A lone histidine sits among the arginines and glutamates of the largely helical site on our target, an ANR family transcriptional regulator from Cedecea neteri. The binder is an antibody Fv, numbered sequentially along each chain. Every structure and outcome here comes from prediction, not from the bench.

Target: MAKIVEHAARNNFGQYAVGAGRAEREGQWLKAALLWRNAHASARDGACREWAEIRIAFCEKAKSRGWRGSHECQGV

Starting design: VH: QVQLQQPGAELVKPGASVKLSCKASGYTFTSHFMHWVKQRPGRGLEWIGRIDPKSGNTKYNEKFKSKATLTVDKPSSTAYMQLSSLTSEDSAVYYCAREDSDVPYSMAYWGQGTTVTVSS VL: QAVVTQESALTTSPGETVTLTCRSSTGDVAYLSEQNWVQEKPDHLFTGLIGGNNNRVPGVPARFSGSLIGNKAALTITGAQTEDEAIYFCALLIGLVWVFGGGTKLTVL

Predicted complex (target, then binder):
């Protein structure tokens, strides 16, 4: 797990976002939030930044109550 | 050469508003996010917020959401921060800082800061 | 609510390796995935060193590196130089707000 996280940290926004989306679909909210934070750290445009921020907030809230929303990153 | 030009000082009265400028040169203004940071002696740095000069989209530290308004003027390559309802707590040095294009969220290049003094 | 904590001061010597640390008051490791390190030299001269996924800003000397050590963000200066004497701030993304630490005053003797 630590090795996988370190490898993912070298990837760009898209790869982190795909992994984060997979974790969300599996209900792994803490893992999803971490992967969205890695995506956020790689985001070069405002749409991707905003999307990652929304997903971080969603995953943290979903951990506590299961609320759901959908918002996609533009231009990528 | 990236440069961010800020006025050195602003003297303002309590209750008034001030609009601080940050004139950018040496790069494509709309291609890089601009951050604003407050520094008070002995209190370190506080992140106020950032603006995407391409879209005008902003994010604020909740602490400053009712105090600060970030805008840009694309034709003049100038970022602005308006501070409203000034009090002595607003006396500080205010910096604009631009991100590096290859390192997101890095506050890589800073202006020299504007010292705001709120006094009667 | 969360506070970012840094050493208040550190002393090193030219050629030595020094590590500055940065942590949140909650100890939440997730906040360490996004770090900012900024250097303040005399006369309010600020320069960004580290951002993104612990990436060095282009033009920053290679002796500066960012990492995670346990539950802390770390800025390591490998082979410190006298011009590295400065105040170093870290910032962590907490509640989608960049929260700065109090800064570490590095003295190089």
């Amino acid at each position: 797990m630590a090795k996988i996280v370190e490898h993912a940290a070298r990837n760009n926004f898209g790869q982190y976002a795909v992994g984060a989306g997979r974790a969300e679909r599996e209900g792994q909210w803490l893992k999803a939030a971490l992967l969205w934070r890695n995506a956020h750290a790689s985001a070069r445009d405002g749409a991707c930044r905003e999307w990652a921020e929304i997903r971080i907030a969603f995953c943290e809230k979903a951990k506590s109550r299961g609320w759901r929303g959908s918002h996609e990153c533009q231009g990528v | 050469q990236v440069q961010l030009q800020q006025p050195g000082a602003e003297l303002v009265k309590p209750g008034a508003s001030v609009k601080l400028s940050c004139k950018a040169s040496g790069y494509t203004f709309t291609s890089h996010f601009m951050h604003w940071v407050k520094q008070r002696p002995g209190r370190g740095l506080e992140w106020i917020g950032r603006i995407d000069p391409k879209s005008g989209n902003t994010k604020y530290n909740e602490k400053f959401k009712s105090k600060a308004t970030l805008t840009v003027d694309k034709p003049s390559s100038t970022a602005y921060m308006q501070l409203s309802s000034l009090t002595s707590e607003d006396s500080a040095v205010y910096y604009c800082a631009r991100e590096d294009s290859d390192v997101p969220y890095s506050m890589a290049y800073w202006g020299q800061g504007t010292t705001v003094t709120v006094s009667s | 609510q969360a506070v970012v904590t840094q050493e208040s001061a550190l002393t090193t010597s030219p050629g030595e390796t020094v590590t500055l640390t940065c942590r949140s008051s909650t100890g939440d490791v997730a906040y360490l995935s996004e770090q900012n390190w900024v250097q303040e030299k005399p006369d309010h001269l600020f320069t960004g060193l580290i951002g993104g996924n612990n990436n060095r800003v282009p033009g920053v000397p290679a002796r500066f590196s960012g990492s995670l050590i346990g539950n802390k963000a770390a800025l390591t200066i490998t082979g410190a130089q006298t011009e590295d004497e400065a105040i170093y701030f870290c910032a962590l993304l907490i509640g989608l707000v960049w929260v700065f630490g109090g800064g570490t005053k590095l003295t190089v003797l």

At the outset, heavy Tyr105 and light Glu34 hydrogen-bond to that histidine, the target's His40. Heavy Glu99, Asp102 and Lys59 form salt bridges with target Arg49, Arg44 and Glu53, respectively. Each step edits the parent, the best design so far. Below, binder residues are marked heavy or light, and unmarked residues belong to the target.

## Step 1: Light 33 and 53

We begin with light S33G+N53M. Light Ser33 grazes Leu34, Arg37 and Asn38, while light Asn53 brushes Tyr16, Asn38 and Ala41. In this variant, the predicted bond with the target is far weaker than in the parent, which stays. No reliable pose emerges. Glycine may loosen CDR-L1, but such faint contacts do not explain the loss.

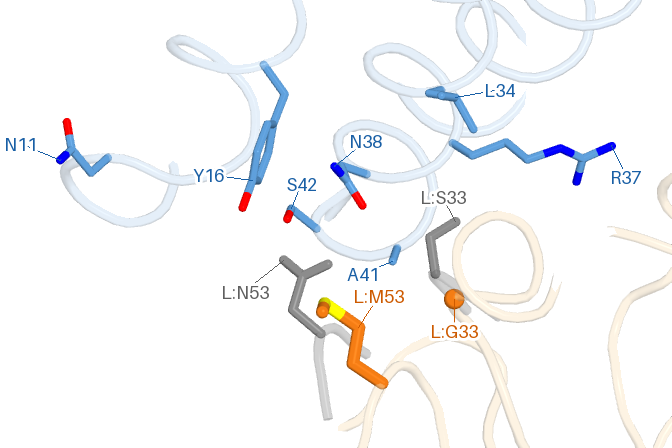
Light S33G+N53M near Tyr16, Leu34, Arg37, Asn38 and Ala41, with old side chains gray, new ones orange and target residues blue. Throughout, dashed lines are the polar contacts of just the one model drawn; some don't hold up in repeat predictions, and the text doesn't count them.

## Step 2: Heavy 33 and 105

Heavy F33Y+Y105N changes two aromatics. Heavy Phe33 rests on Arg49; heavy Tyr105 hydrogen-bonds to His40's side chain and backbone and packs against His40, Ala41 and Arg49. With these edits, the binder is predicted to grip better, and it becomes the parent.

Heavy Asn105 keeps the His40 bonds and adds one to Arg49, while heavy Tyr33 extends its packing to Gly46. A compact amide plausibly suits the polar space between histidine and arginine, though either edit could be responsible. Nearby, heavy Lys59 loses its salt bridge, and heavy Asn57 and Asp52 approach Glu50, the latter bringing like charges together.

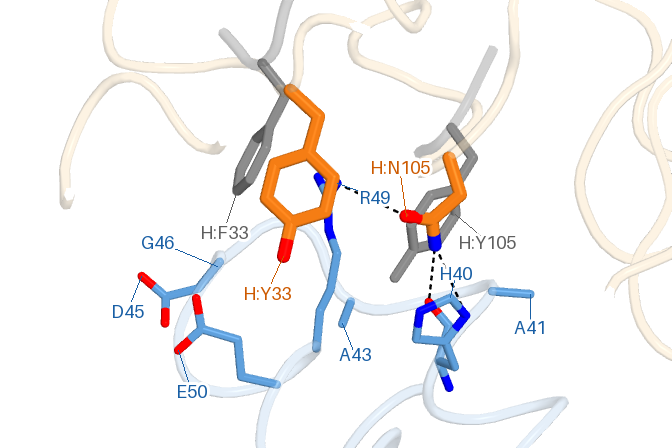
Heavy F33Y+Y105N beside His40, Gly46, Arg49 and Glu50.

## Step 3: Heavy 105 and light 53

Heavy N105Y + light N53T restores the tyrosine and replaces an asparagine now hydrogen-bonded to Asn38. The variant shows far poorer predicted binding and is dropped. Its placement is uncertain. Giving up the asparagines' bonds to Arg49 and Asn38 may contribute, but tyrosine fitted in the starting design, so bulk alone is an unlikely explanation.

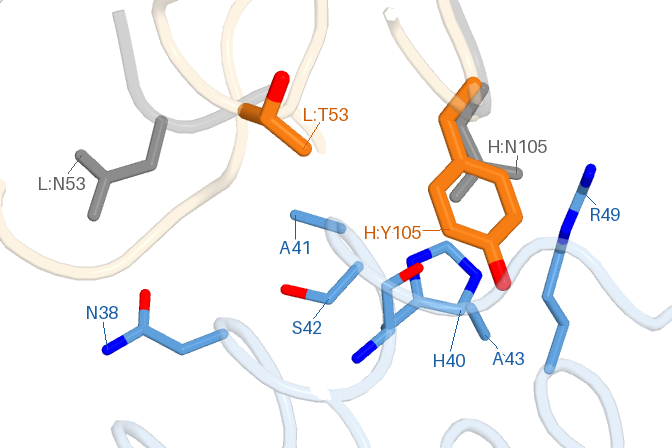
Heavy N105Y + light N53T, laid onto the parent's pose, near Asn38, His40 and Arg49.

## Step 4: Heavy 101 and light 30

Next is heavy S101N + light A30P. Heavy Ser101 makes a backbone hydrogen bond to Arg44; light Ala30 skims Leu30, Leu34 and Arg37. The modelled bond with the target is about as strong as in the parent, which we keep.

Light Pro30 packs on Leu30 and Ala33 and gains a backbone bond to Arg37. However, heavy Asn101 scarcely reaches Arg44, and light Ser33 stops packing on Arg37. Gains and losses seem to cancel.

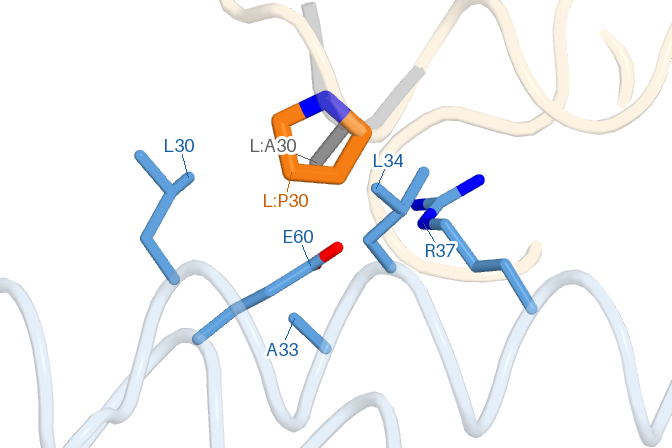
Light A30P near Leu30, Ala33 and Arg37, with the old binder laid onto the new pose.

## Step 5: Heavy 101 and light 96

Heavy S101W + light L96Q changes the same serine, along with a leucine lying against Glu53 and Ile56. With this pair, the binder is expected to grip worse, so the parent stands.

Heavy Trp101 keeps the backbone bond and packs on Arg44, and light Tyr31 picks up Glu60. Light Gln96 holds Glu53 but loses Ile56. That hydrophobic contact is the likelier cost, since a polar amide is a poor partner for isoleucine.

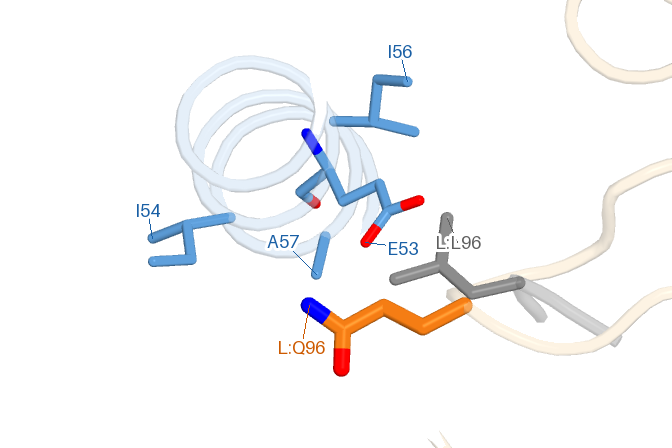
Light L96Q beside Glu53 and Ile56.

## Step 6: Heavy 57 and 102

Heavy N57L+D102K replaces an asparagine that hydrogen-bonds to and packs on Glu50, and the aspartate paired with Arg44. The variant shows essentially unchanged predicted binding and is not carried forward.

Both new side chains make only glancing contact. In possible compensation, heavy Lys59 regains Glu53, light Ala30 packs on Leu34, and heavy Asp52 no longer crowds Glu50. The Arg44 salt bridge appears expendable here.

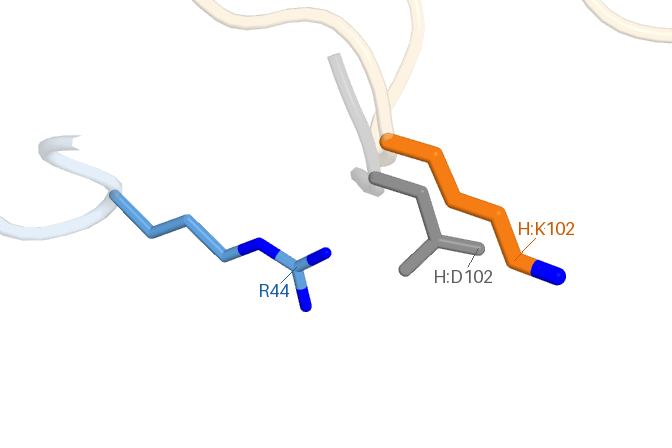
Heavy D102K beside Arg44.

## Step 7: Heavy 55 and light 96

Heavy S55G + light L96R alters a serine at the fringe of Glu50 and the leucine on Glu53 and Ile56. Here the computed bond with the target is far weaker than in the parent, and both edits are discarded.

Light Arg96 forms salt bridges with Glu50 and Glu53, yet loses Ile56, as glutamine did. Heavy Gly55 has no consistent contact, and heavy Asn57 stops packing on Glu50. Exposed salt bridges may be poor payment for hydrophobic packing, although the glycine could also hurt.

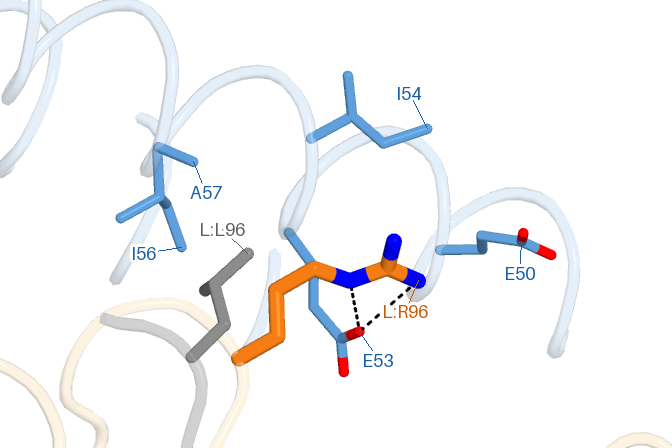
Light L96R beside Glu50, Glu53 and Ile56.

## Step 8: Heavy 99 and light 96

Heavy E99Y + light L96Q takes away the glutamate paired with Arg49 and again replaces the leucine on Glu53 and Ile56. With these edits, the binder is predicted to grip far worse, leaving the parent in place. It finds no dependable pose. Light L96Q accompanied a smaller loss in step 5, which suggests that denying Arg49 its counter-charge adds real damage.

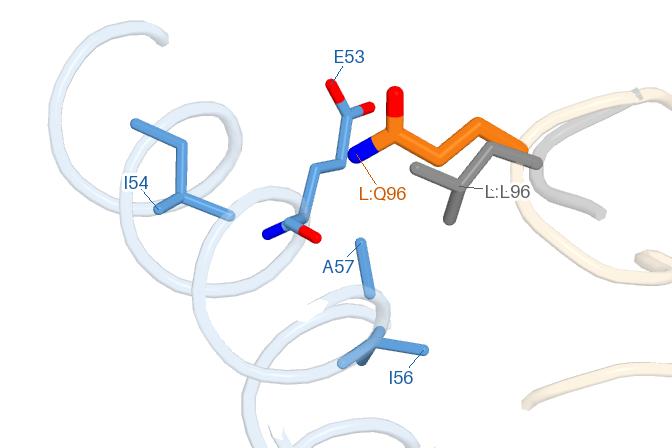
Light L96Q, laid onto the parent's pose, near Glu53 and Ile56.

## Step 9: Heavy 105 and light 34

Heavy N105Y + light E34K changes both hydrogen-bond partners of His40; the asparagine also bonds to Arg49, and the glutamate packs on Ala41. The variant shows far poorer predicted binding and is set aside. No convincing complex forms. Lysine cannot accept a hydrogen bond as glutamate does, and it brings positive charge near Arg37, so it may compound any cost of the tyrosine.

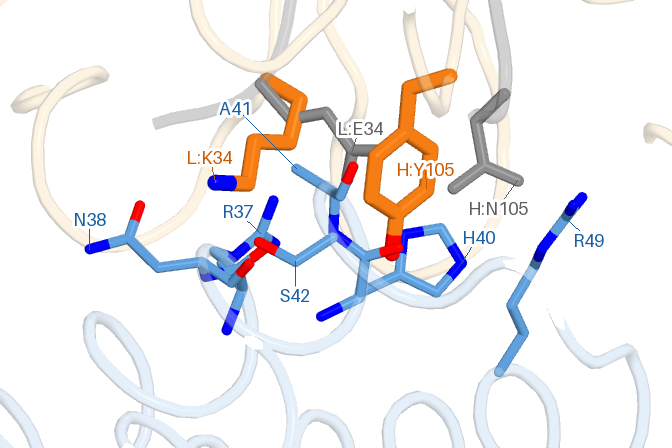
Heavy N105Y + light E34K, laid onto the parent's pose, around Arg37, His40, Ala41 and Arg49.

## Step 10: Light 33 and 34

In light S33N+E34V, the serine being replaced packs on Arg37, and the glutamate holds His40 and Ala41. The predicted bond with the target is weaker than in the parent, which is retained.

Light Asn33 hydrogen-bonds to Arg37, Asn38 and the Leu34 backbone. Light Val34 packs on Arg37 and Ala41 but abandons His40, and heavy Pro104 and Asn105 lose packing too. The new bonds apparently cannot make up for this.

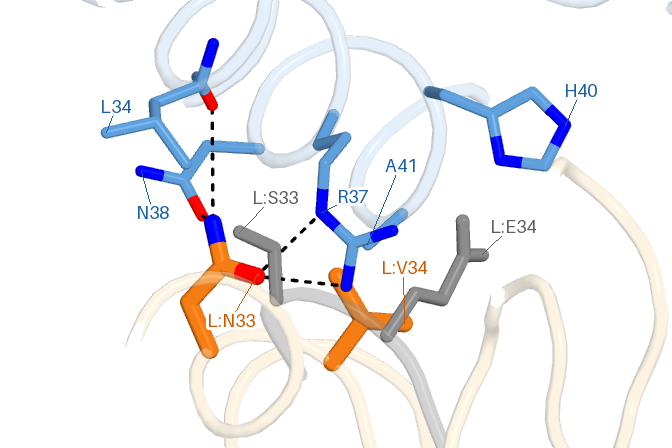
Light S33N+E34V among Leu34, Arg37, Asn38, His40 and Ala41.

## Step 11: Heavy 52 and light 53

Heavy D52N + light N53M neutralizes the aspartate near Glu50 and replaces the asparagine bonded to Asn38. With this pair, the modelled grip is better, and the variant becomes the parent.

Heavy Asn52 now hydrogen-bonds to Glu50, as does heavy Tyr33, while heavy Asn57 gives up its own bond there. Light Met53 packs on Tyr16, Asn38 and Ala41. Turning repulsion into a hydrogen bond is an attractive explanation, though the methionine may help. Its presence here also casts suspicion on the glycine in step 1.

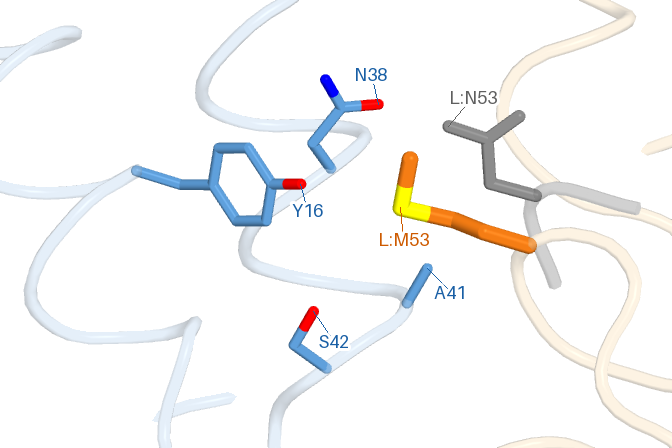
Light N53M beside Tyr16, Asn38 and Ala41.

## Step 12: Heavy 33 and light 93

Now comes heavy Y33R + light L93Y. Heavy Tyr33 packs on Arg49 and Glu50 and hydrogen-bonds to the latter; light Leu93 binds Arg37 through the backbone. The variant shows far poorer computed binding, and we keep the parent.

Light Tyr93 preserves that backbone bond and touches His40. Heavy Arg33 reaches Glu53 for a salt bridge, but loses Glu50 and sits against the like-charged Arg49, which probably outweighs the gain.

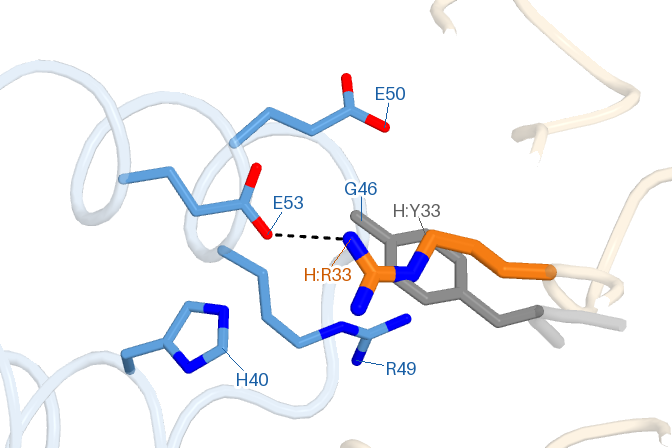
Heavy Y33R among Arg49, Glu50 and Glu53.

## Step 13: Heavy 33 and 57

Heavy Y33L+N57F replaces that same tyrosine and the asparagine packed on Glu50. In this variant, the bond with the target is expected to be weaker than in the parent, so neither edit is kept.

Heavy Leu33 only grazes Arg49, heavy Phe57 finds no steady partner, and heavy Asn52 loses its bond to Glu50. These nonpolar side chains seem to dismantle the network around the glutamate.

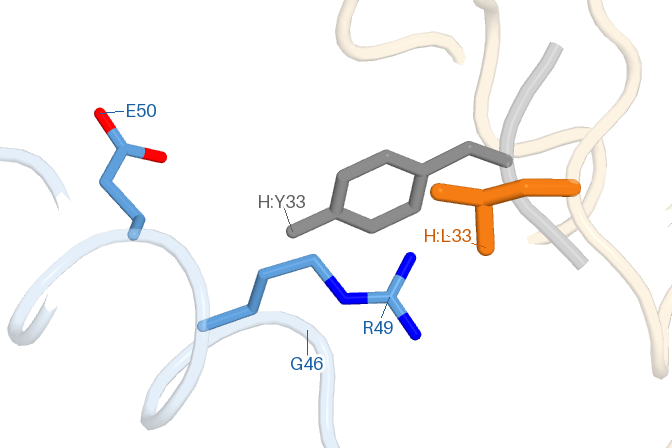
Heavy Y33L near Arg49 and Glu50.

## Step 14: Heavy 50 and light 34

Heavy R50H + light E34R changes an arginine bridging Glu50 and Glu53 and the glutamate on His40 and Ala41. With these edits, the predicted grip is far worse, and the parent stays. The pose cannot be trusted. Histidine is short and mostly neutral, ill suited to spanning two carboxylates, while arginine reverses the charge beside His40; either might suffice.

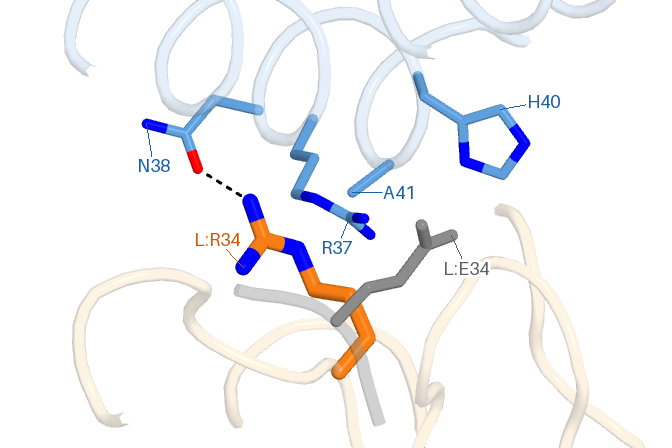
Light E34R near Arg37, His40 and Ala41.

## Step 15: Light 53 and 97

Light M53S+V97T trims the methionine lying on Tyr16, Asn38 and Ala41 and changes a valine with no regular target contact. The variant shows better predicted binding and becomes the parent.

Light Ser53 merely brushes Ala41, and light Thr97 stays clear of the target, but light Gly95 gains a backbone hydrogen bond to Arg37. CDR-L3 may have settled differently; the edited residues' own contacts do not explain the gain. The methionine's packing looks dispensable.

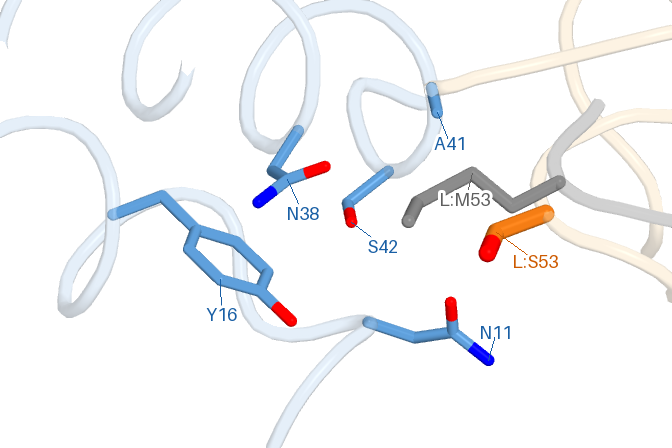
Light M53S near Tyr16, Asn38 and Ala41.

## Step 16: Heavy 105 and light 34

Heavy N105E + light E34Y replaces the asparagine bonded to His40 and Arg49 and the glutamate on His40 and Ala41. The computed bond with the target is far weaker than in the parent, and the variant is dropped. It has no well-defined pose. Glutamate could in principle pair with Arg49, but it lacks asparagine's hydrogen-bond donor, and tyrosine may crowd His40.

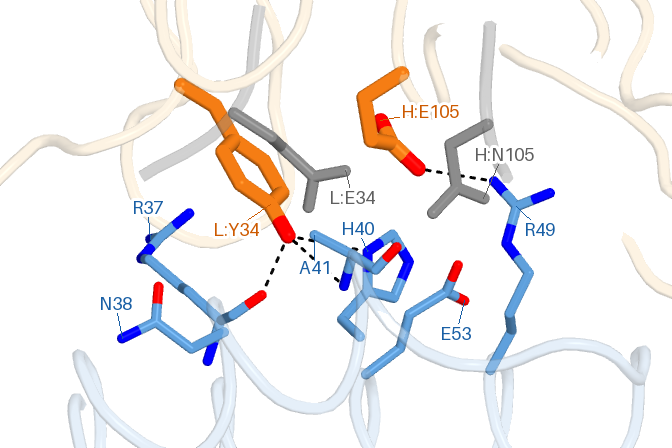
Heavy N105E + light E34Y, laid onto the parent's pose, around His40, Ala41 and Arg49.

## What the target wants

The best design comes from step 15 and carries heavy F33Y+D52N+Y105N and light N53S+V97T. Its interface is modelled with confidence, and its predicted binding is far better than at the start.

Final design: VH: QVQLQQPGAELVKPGASVKLSCKASGYTFTSHYMHWVKQRPGRGLEWIGRINPKSGNTKYNEKFKSKATLTVDKPSSTAYMQLSSLTSEDSAVYYCAREDSDVPNSMAYWGQGTTVTVSS VL: QAVVTQESALTTSPGETVTLTCRSSTGDVAYLSEQNWVQEKPDHLFTGLIGGSNNRVPGVPARFSGSLIGNKAALTITGAQTEDEAIYFCALLIGLTWVFGGGTKLTVL

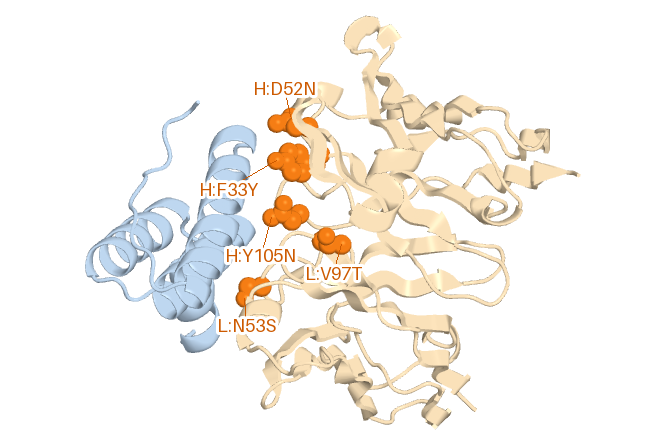
The final complex, with the target pale blue, the binder pale orange and side chains that differ from the start as orange spheres.

Because the edits came in pairs, individual preferences remain inferences. Around His40, the predictions favor a small amide at heavy 105 and a carboxylate at light 34. For Arg49, they favor glutamate at heavy 99 and an aromatic ring at heavy 33, where tyrosine's hydroxyl also reaches Glu50. That glutamate suits a neutral donor at heavy 52, with heavy Arg50 supplying positive charge toward Glu53. Ile56 prefers a hydrophobic partner such as light Leu96, while Arg37 is held by backbone bonds from light 93 and 95.

Heavy 101 and 102, facing Arg44, appear more forgiving, and a small serine suffices at light 53. The predictions argue against stripping His40 of its partners, placing like charges beside Arg49 or Glu50, and trading the Ile56 packing for polar contacts, even salt bridges.